Mutating a minibinder against a PadR family transcriptional regulator

The target is a PadR family transcriptional regulator from Candidatus Bathyarchaeota.

Target sequence: MAKVYSTVPRGFSRFYILHLLKEKPMTGKEIIDEAVKRSGGAWKPSPGLVYPLLGRLLSENLIEEVAEGKFKITSKGEETLTQYVKIQEQIDKQLEVLRKLGFNALTTGKILVEETLDKIVGLTKFFHENLKKFSLETQEKLLTKYKEFLEKELEKIKEKEKQETAKNF

Starting binder sequence: SDANERAFRRNVEVFELLESGLRQYDRHGLELTAEKIRFFRDLTRNLRKLVDFMPDPRQKRRLRRILRRIERVFRALERRFRRENA

Predicted starting complex, target first:
């Protein structure tokens, strides 16, 4: 089994505390200092965050106190940490597959718009194929309405193009 | 706590992206294959496990709410797949 599993939980959490305690027993202060050190200062967990997390880990039997204020990971804690990291890695791989399946807002929206345009094209074809079935007077009225519709749609496109030019200005 | 908040926001974005994609599959009758159904099932199971690991009750409740919506859409897709391949 390779180290391909992320060995470091993402972000500061009770699982990051378990990660640190897997390496060696630590006090709450040592946990805070180590988190600051390893994150290059990006994380500055307070005692008000860390000690409630330690209390929860104790109540879940994921850590144990080996001296006053000093904690170590239990076997159950190690198993829980491993399961969490494995789930995290599996989700990361699944997110990569989602990108290949086109699960992003732009790709999904593009498919919907393209389907709508195909339907519009089909409707215009049906319109023209069936227009000759009507009287010349009716054909004239229908063509006028259709032209007005197309002119309105063209204006919407021109408005969009004008907005694009203004953004670049 | 900033790192926890960023991780939480990323999880919400991932959950909402999945919900949106499944709704598009459902709404527009997009093709379903056994492979896609298996993939969505496995992903939903892993998301449930991830939520169970979250320590913050508020964050957990928010993600569970989104996950219930995802599971509802996924169940509708499974029913459609079974009908089309019965």
């Amino acid at each position: 089994m390779a180290k391909v599993y992320s060995t470091v939980p993402r972000g500061f959490s009770r699982f990051y505390i378990l990660h640190l305690l897997k390496e060696k027993p630590m006090t709450g202060k040592e946990i805070i200092d180590e988190a600051v050190k390893r994150s290059g200062g990006a994380w500055k967990p307070s005692p008000g965050l860390v000690y409630p997390l330690l209390g929860r880990l104790l109540s879940e039997n994921l850590i144990e106190e080996v001296a006053e204020g000093k904690f170590k990971i239990t076997s159950k804690g190690e198993e829980t940490l491993t399961q969490y990291v494995k789930i995290q890695e599996q989700i990361d791989k699944q997110l990569e597959v989602l990108r290949k399946l086109g699960f992003n807002a732009l790709t999904t929206g593009k498919i919907l718009v393209e389907e709508t345009l195909d339907k519009i094209v089909g409707l215009t074809k049906f319109f023209h194929e069936n227009l000759k079935k009507f009287s010349l007077e009716t054909q004239e009225k229908l063509l006028t309405k259709y032209k007005e519709f197309l002119e309105k749609e063209l204006e919407k496109i021109k408005e969009k193009e004008k907005q694009e030019t203004a953004k670049n200005f | 706590s900033d790192a926890n908040e960023r991780a939480f926001r990323r999880n919400v974005e991932v959950f909402e992206l999945l919900e949106s994609g499944l709704r598009q599959y459902d709404r527009h009758g997009l093709e379903l294959t056994a492979e896609k159904i298996r993939f969505f099932r496995d992903l939903t199971r892993n998301l449930r496990k991830l939520v169970d690991f979250m320590p913050d009750p508020r964050q957990k409740r928010r993600l569970r709410r989104i996950l219930r919506r995802i599971e509802r859409v996924f169940r509708a897709l499974e029913r459609r797949f079974r009908r089309e391949n019965a």

All structures and binding changes described here are computational predictions rather than experimental observations.

Variant 1. Problem: In the starting binder, V14 on helix 1 touches target L95, and F39 on helix 2 rests against target Q94, V97 and L98. What do V14→T and F39→Y do together? Solution: They are predicted to impair binding greatly, and the starting design is kept. No reliable binding pose emerges. Each mutation brings a hydroxyl to a largely nonpolar patch, where burying it is probably costly, but their effects cannot be separated.

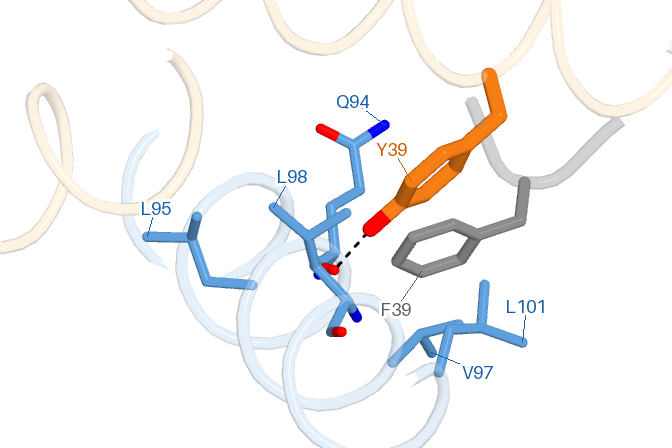
Binder F39→Y, with the old side chain in gray, the new one in orange, and target Q94, L95, V97, L98 and L101 in blue. Throughout, dashed lines are the polar contacts of just the one model drawn; the text goes by what most predictions agree on, which may be fewer bonds.

Variant 2. Problem: Binder G21, on helix 1, only grazes target F103. How does G21→V fare? Solution: It is predicted to improve binding and is carried forward. The valine meets target L98, L101 and G102, and the binder shifts: its L17 reaches target L98, its H28 reaches target G109, and its Y25 trades target F103 for A105. A small nonpolar side chain likely fills space that glycine leaves empty.

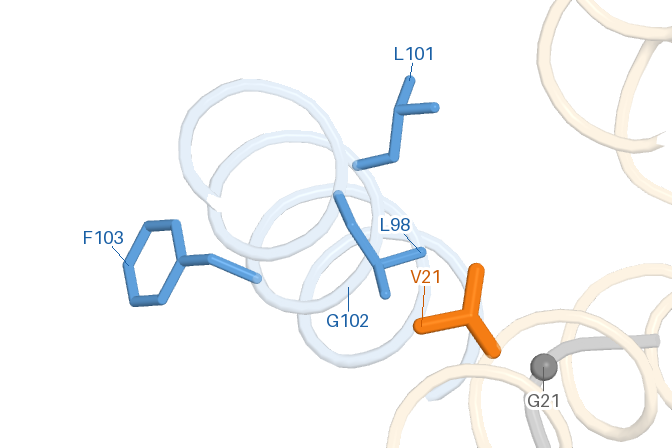
Binder G21→V beside target L98, L101, G102 and F103.

Variant 3. Problem: Binder F39 now touches target L101 as well as Q94, V97 and L98. What follows from F39→H? Solution: The variant is far inferior by the score to the best design so far and is dropped. Its placement on the target is uncertain. Histidine retains a flat ring but is smaller and more polar, which probably suits the target's valine and leucines poorly.

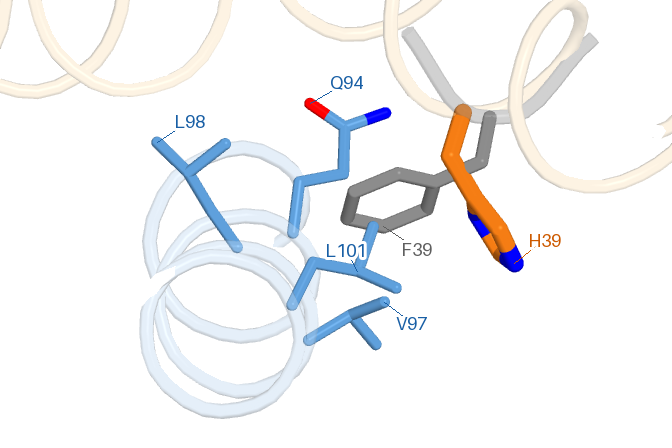
Binder F39→H with target Q94, V97, L98 and L101.

Variant 4. Problem: Binder F53, at the end of helix 2, lies against target F15, Q83, Y84 and I87, and its backbone hydrogen-bonds to target R14. What happens when F53→I is paired with F39→A, at the contact with target Q94, V97, L98 and L101? Solution: The pair is predicted to diminish binding sharply, so both phenylalanines stay. There is no dependable pose to inspect. Shrinking both rings plausibly removes much of the helix's packing surface, though neither mutation is tested alone.

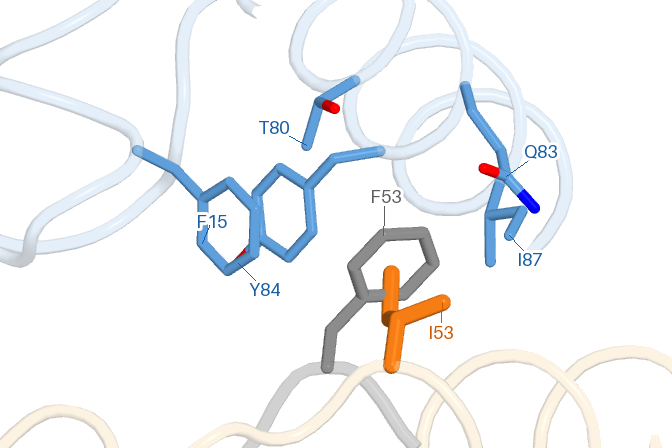
Binder F53→I among target F15, T80, Q83, Y84 and I87.

Variant 5. Problem: On binder helix 2, L43 contacts target Q94 and L98, while L50 contacts target I91. What is the effect of L43→V with L50→V? Solution: By the score, this variant is inferior, and it is set aside. The complex cannot be modelled with confidence. Valine is shorter than leucine and less suited to a helix, so lost reach or helix stability at either site could be responsible.

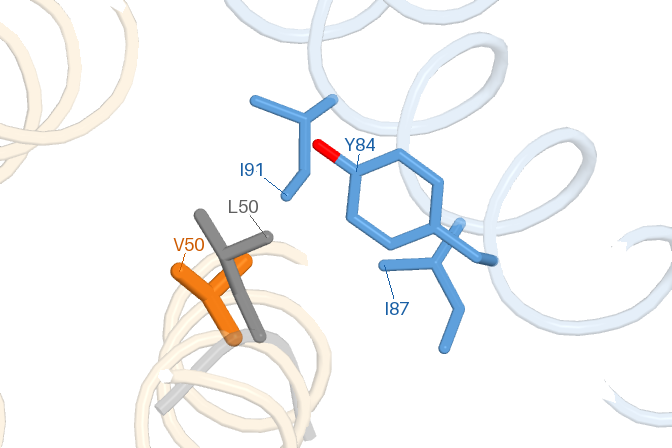
Binder L50→V, overlaid on the earlier design's pose, with target Y84, I87 and I91.

Variant 6. Problem: Binder L18, on helix 1, leans on target L98, and binder F53 sits among target F15, Q83, Y84 and I87. How do L18→Q and F53→H affect the design? Solution: Together they are predicted to impair binding severely, and neither is kept. No clear docking arrangement appears. Both put polar groups where nonpolar ones meet the target, so either or both may disrupt hydrophobic packing.

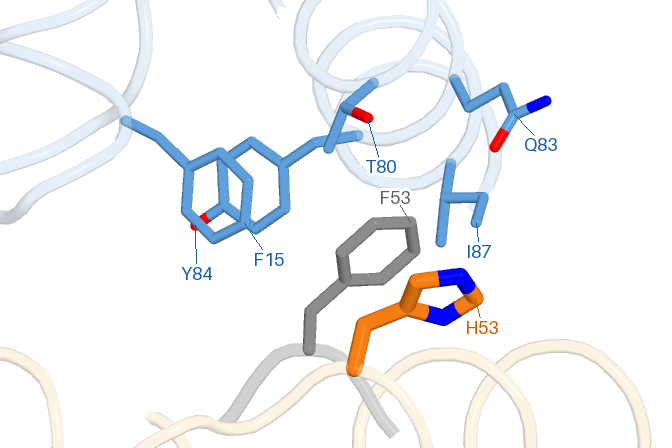
Binder F53→H, overlaid on the earlier design's pose, with target F15, T80, Q83, Y84 and I87.

Variant 7. Problem: Binder K49, on helix 2, lies against target I87. What does K49→E do? Solution: The charge reversal is predicted to diminish binding greatly, and lysine stays. The variant has no trustworthy pose. Lysine's long hydrocarbon stem may cover the isoleucine better than glutamate can. Charge could also matter, although the contacts show no salt bridge to the target that would be lost.

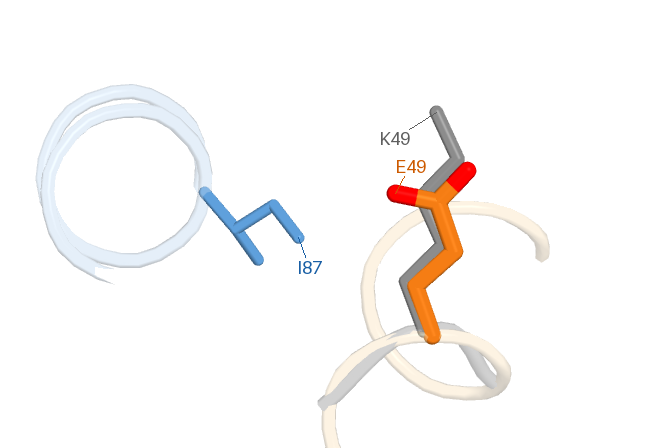
Binder K49→E, overlaid on the earlier design's pose, beside target I87.

Variant 8. Problem: Binder V21 touches target L98, L101 and G102, and binder L43 touches target Q94 and L98. What comes of V21→I with L43→F? Solution: The result is far inferior by the score and is discarded. Where the binder sits becomes unclear. Enlarging two side chains that share target L98 may crowd that spot, but the loss cannot be assigned to either one.

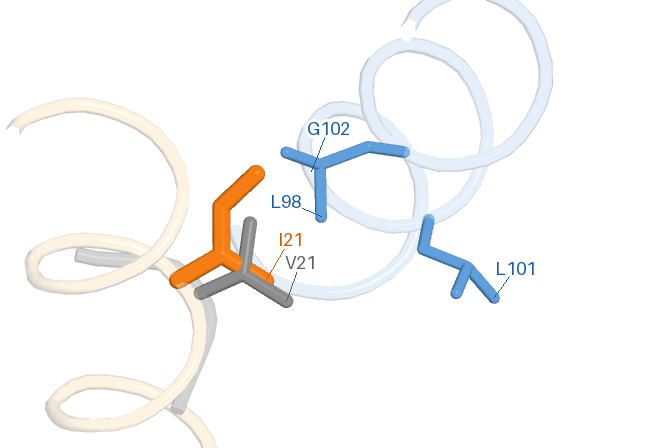
Binder V21→I with target L98, L101 and G102.

Variant 9. Problem: Binder F8, early in helix 1, makes no consistent contact with the target. How does F8→Y compare with the best design so far? Solution: It is predicted to boost binding greatly and is adopted. The tyrosine merely brushes target F12, but binder N4 gains packing against F12 and a hydrogen bond to the backbone of target S13, while binder A7 gains target G11. The mutation may help seat this end of the helix, since its own light contact does not explain so large a change.

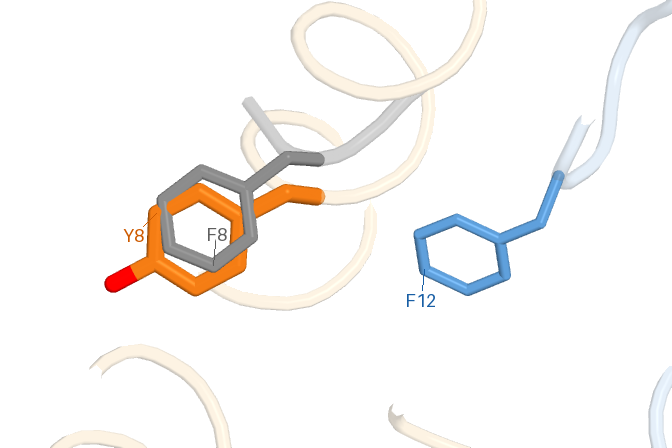
Binder F8→Y near target F12.

Variant 10. Problem: Binder L43 rests on target Q94 and L98. What is the result of L43→I? Solution: Predicted binding is essentially unchanged, and leucine is retained. Isoleucine keeps the contact with target Q94 but loses L98. That loss may be affordable because binder L17, L18, V21 and F39 also cover target L98.

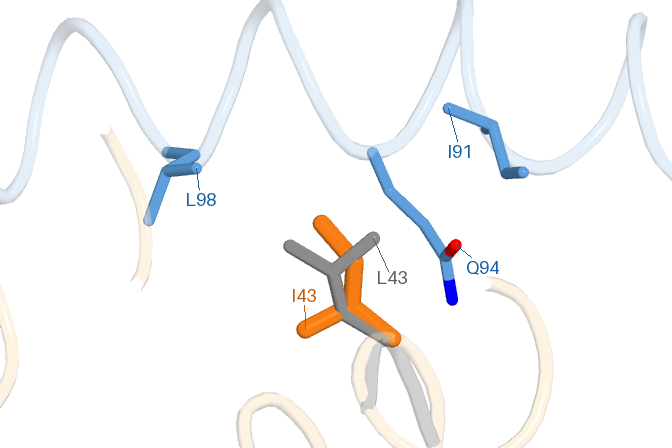
Binder L43→I with target I91, Q94 and L98.

Variant 11. Problem: Binder V21 sits against target L98, L101 and G102. What happens with V21→W? Solution: Tryptophan is predicted to impair binding heavily, so valine remains. No convincing pose is found. The large indole probably cannot fit where the binder approaches target G102, suggesting a space that benefits from filling but holds only a modest side chain.

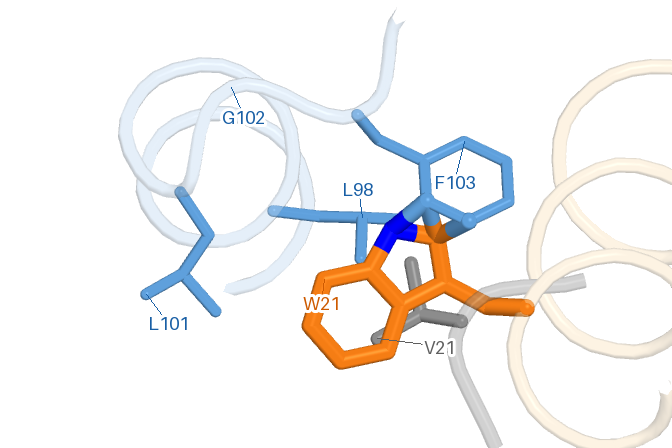
Binder V21→W beside target L98, L101, G102 and F103.

Variant 12. Problem: Binder R10, on helix 1, lies against the target's own R10 and hydrogen-bonds to its backbone. How does R10→K fare? Solution: The two designs are about level by the score, and arginine stays. Lysine lacks the hydrogen bond and places its positive charge near target R10. These contacts look less favorable and do not explain the even result, though the site may simply contribute little.

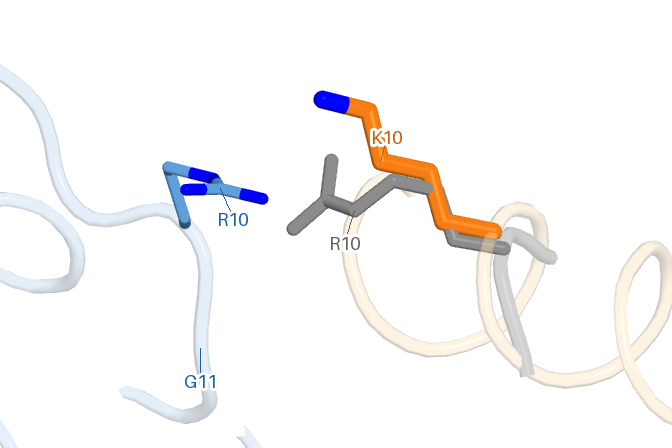
Binder R10→K with target R10 and G11.

Variant 13. Problem: Binder L43 still contacts target Q94 and L98. What does L43→M do? Solution: It is predicted to leave binding about the same and is not carried forward. Methionine preserves both contacts. Taken with the isoleucine result, this suggests that the position accepts different nonpolar shapes of roughly leucine's size.

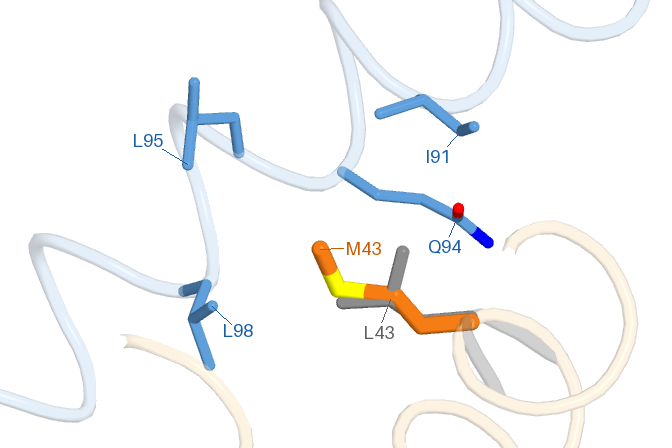
Binder L43→M among target I91, Q94, L95 and L98.

Variant 14. Problem: Binder N46, on helix 2, hydrogen-bonds to target Q90 and Q94 and touches target I91. What follows from N46→R? Solution: This mutation is predicted to diminish binding sharply and is rejected. The binder adopts another pose, with the arginine against target L106. Asparagine's short amide seems well matched to the target glutamines, and a long, charged side chain probably cannot reproduce that geometry.

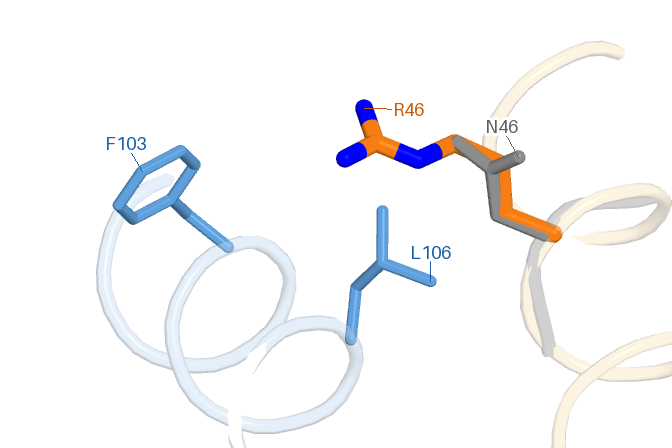
Binder N46→R, with the previous binder overlaid on the variant's pose, near target F103 and L106.

Variant 15. Problem: Binder F39 spans target Q94, V97, L98 and L101. How does the design respond to F39→N? Solution: The variant is far inferior by the score, and phenylalanine is kept. The modelled complex is too uncertain to supply new contacts. As with histidine, a smaller and more polar side chain likely fails to cover this hydrophobic patch.

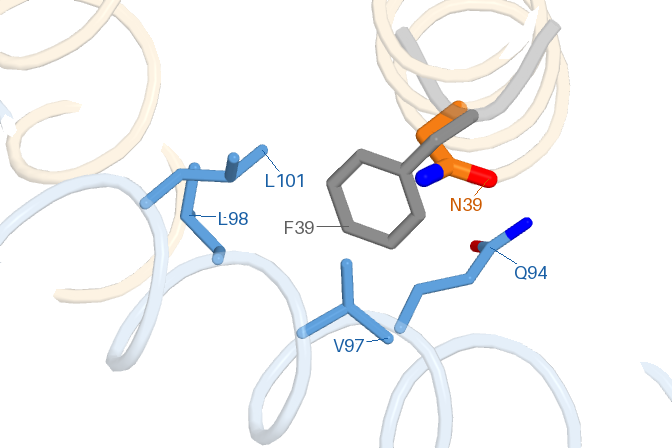
Binder F39→N beside target Q94, V97, L98 and L101.

Variant 16. Problem: Binder A7, on helix 1, meets G11 and F12 in a target loop. What is the effect of A7→L? Solution: Leucine is predicted to impair binding, so alanine stays. The new side chain only skims target Y84. Binder N4 and R10 lose their hydrogen bonds to the target backbone, binder R10 sits near the like charge of target R10, and binder M54 loses target F12. The added bulk probably pushes the helix away from the loop.

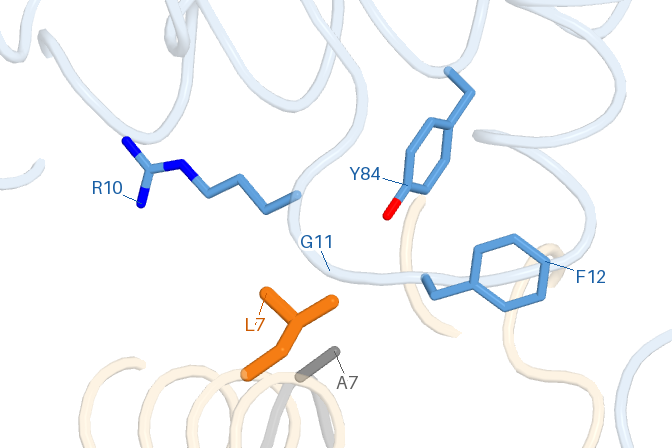
Binder A7→L with target R10, G11, F12 and Y84.

Variant 17. Problem: Binder N11, on helix 1, has only glancing contact with target F12 and Q88, while binder M54, in the loop after helix 2, rests on target F12. What do N11→Y and M54→V do together? Solution: The variant is superior by the score and becomes the best design so far. The tyrosine lies against target F12 and hydrogen-bonds to target Y84, the valine maintains contact with F12, and binder A3 gains target W43. Tyrosine's reach and hydroxyl offer a plausible explanation, but the gain can be credited only to the pair.

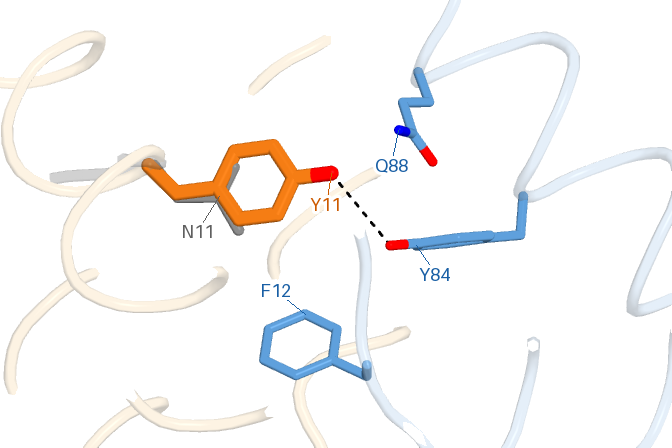
Binder N11→Y among target F12, Y84 and Q88.

Variant 18. Problem: Binder N4 and Y11 both touch target F12. N4 also hydrogen-bonds to the backbone and side chain of target S13, and Y11 to target Y84. What comes of N4→S with Y11→A? Solution: The pair is predicted to diminish binding greatly and is dropped. The binder docks differently, with the serine against target E115 and the alanine just reaching target T108. The shorter side chains presumably give up the hold around target F12, though their separate shares are unknown.

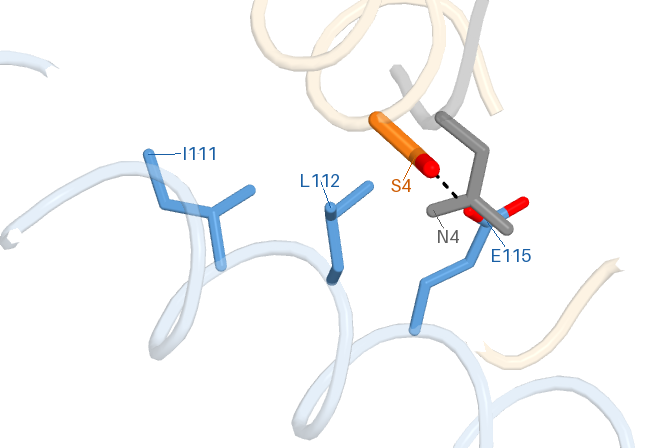
Binder N4→S, with the previous binder overlaid on the variant's pose, near target I111, L112 and E115.

The best design overall is variant 17, which carries F8→Y, N11→Y, G21→V and M54→V. It is far superior to the starting design by the score, and its interface is predicted with confidence.

Final binder sequence: SDANERAYRRYVEVFELLESVLRQYDRHGLELTAEKIRFFRDLTRNLRKLVDFVPDPRQKRRLRRILRRIERVFRALERRFRRENA

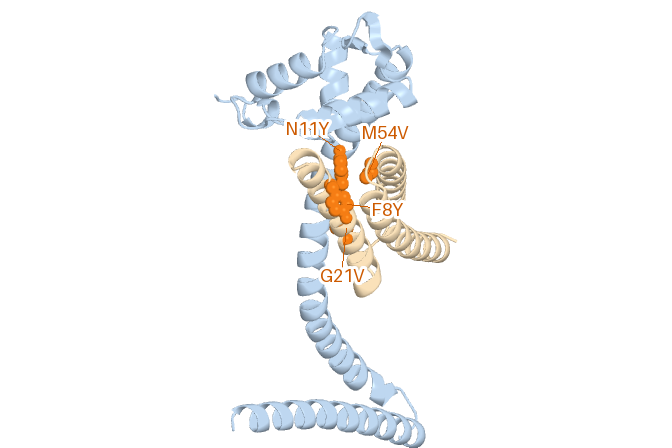
The final complex, with the target in pale blue, the binder in pale orange, and side chains that differ from the start as orange spheres.

The predictions favor a binder that covers the target's helical strip of I87, I91, L95, V97, L98 and L101 with well-sized nonpolar groups. Binder position 21 does better with valine than with glycine or tryptophan. Position 39 prefers phenylalanine to histidine or asparagine, while position 43 accepts leucine, isoleucine or methionine. Alongside them, binder N46 supplies an amide for target Q90 and Q94, and binder K49 lies over target I87. Binder V14, L18, L50 and F53 also look worth keeping, although they are changed only in paired mutations.

At the target loop around G11 and F12, the predictions favor a small alanine at binder position 7 and a tyrosine at position 8, whose benefit appears indirect. With support only from paired mutations, they also favor binder N4 hydrogen-bonding to target S13, binder Y11 bridging target F12 and Y84, and binder V54 against target F12. Binder position 10 takes arginine or lysine about equally.

The predictions argue against large side chains at binder positions 7 and 21, arginine at 46, glutamate at 49, and smaller or more polar replacements for the phenylalanine at 39.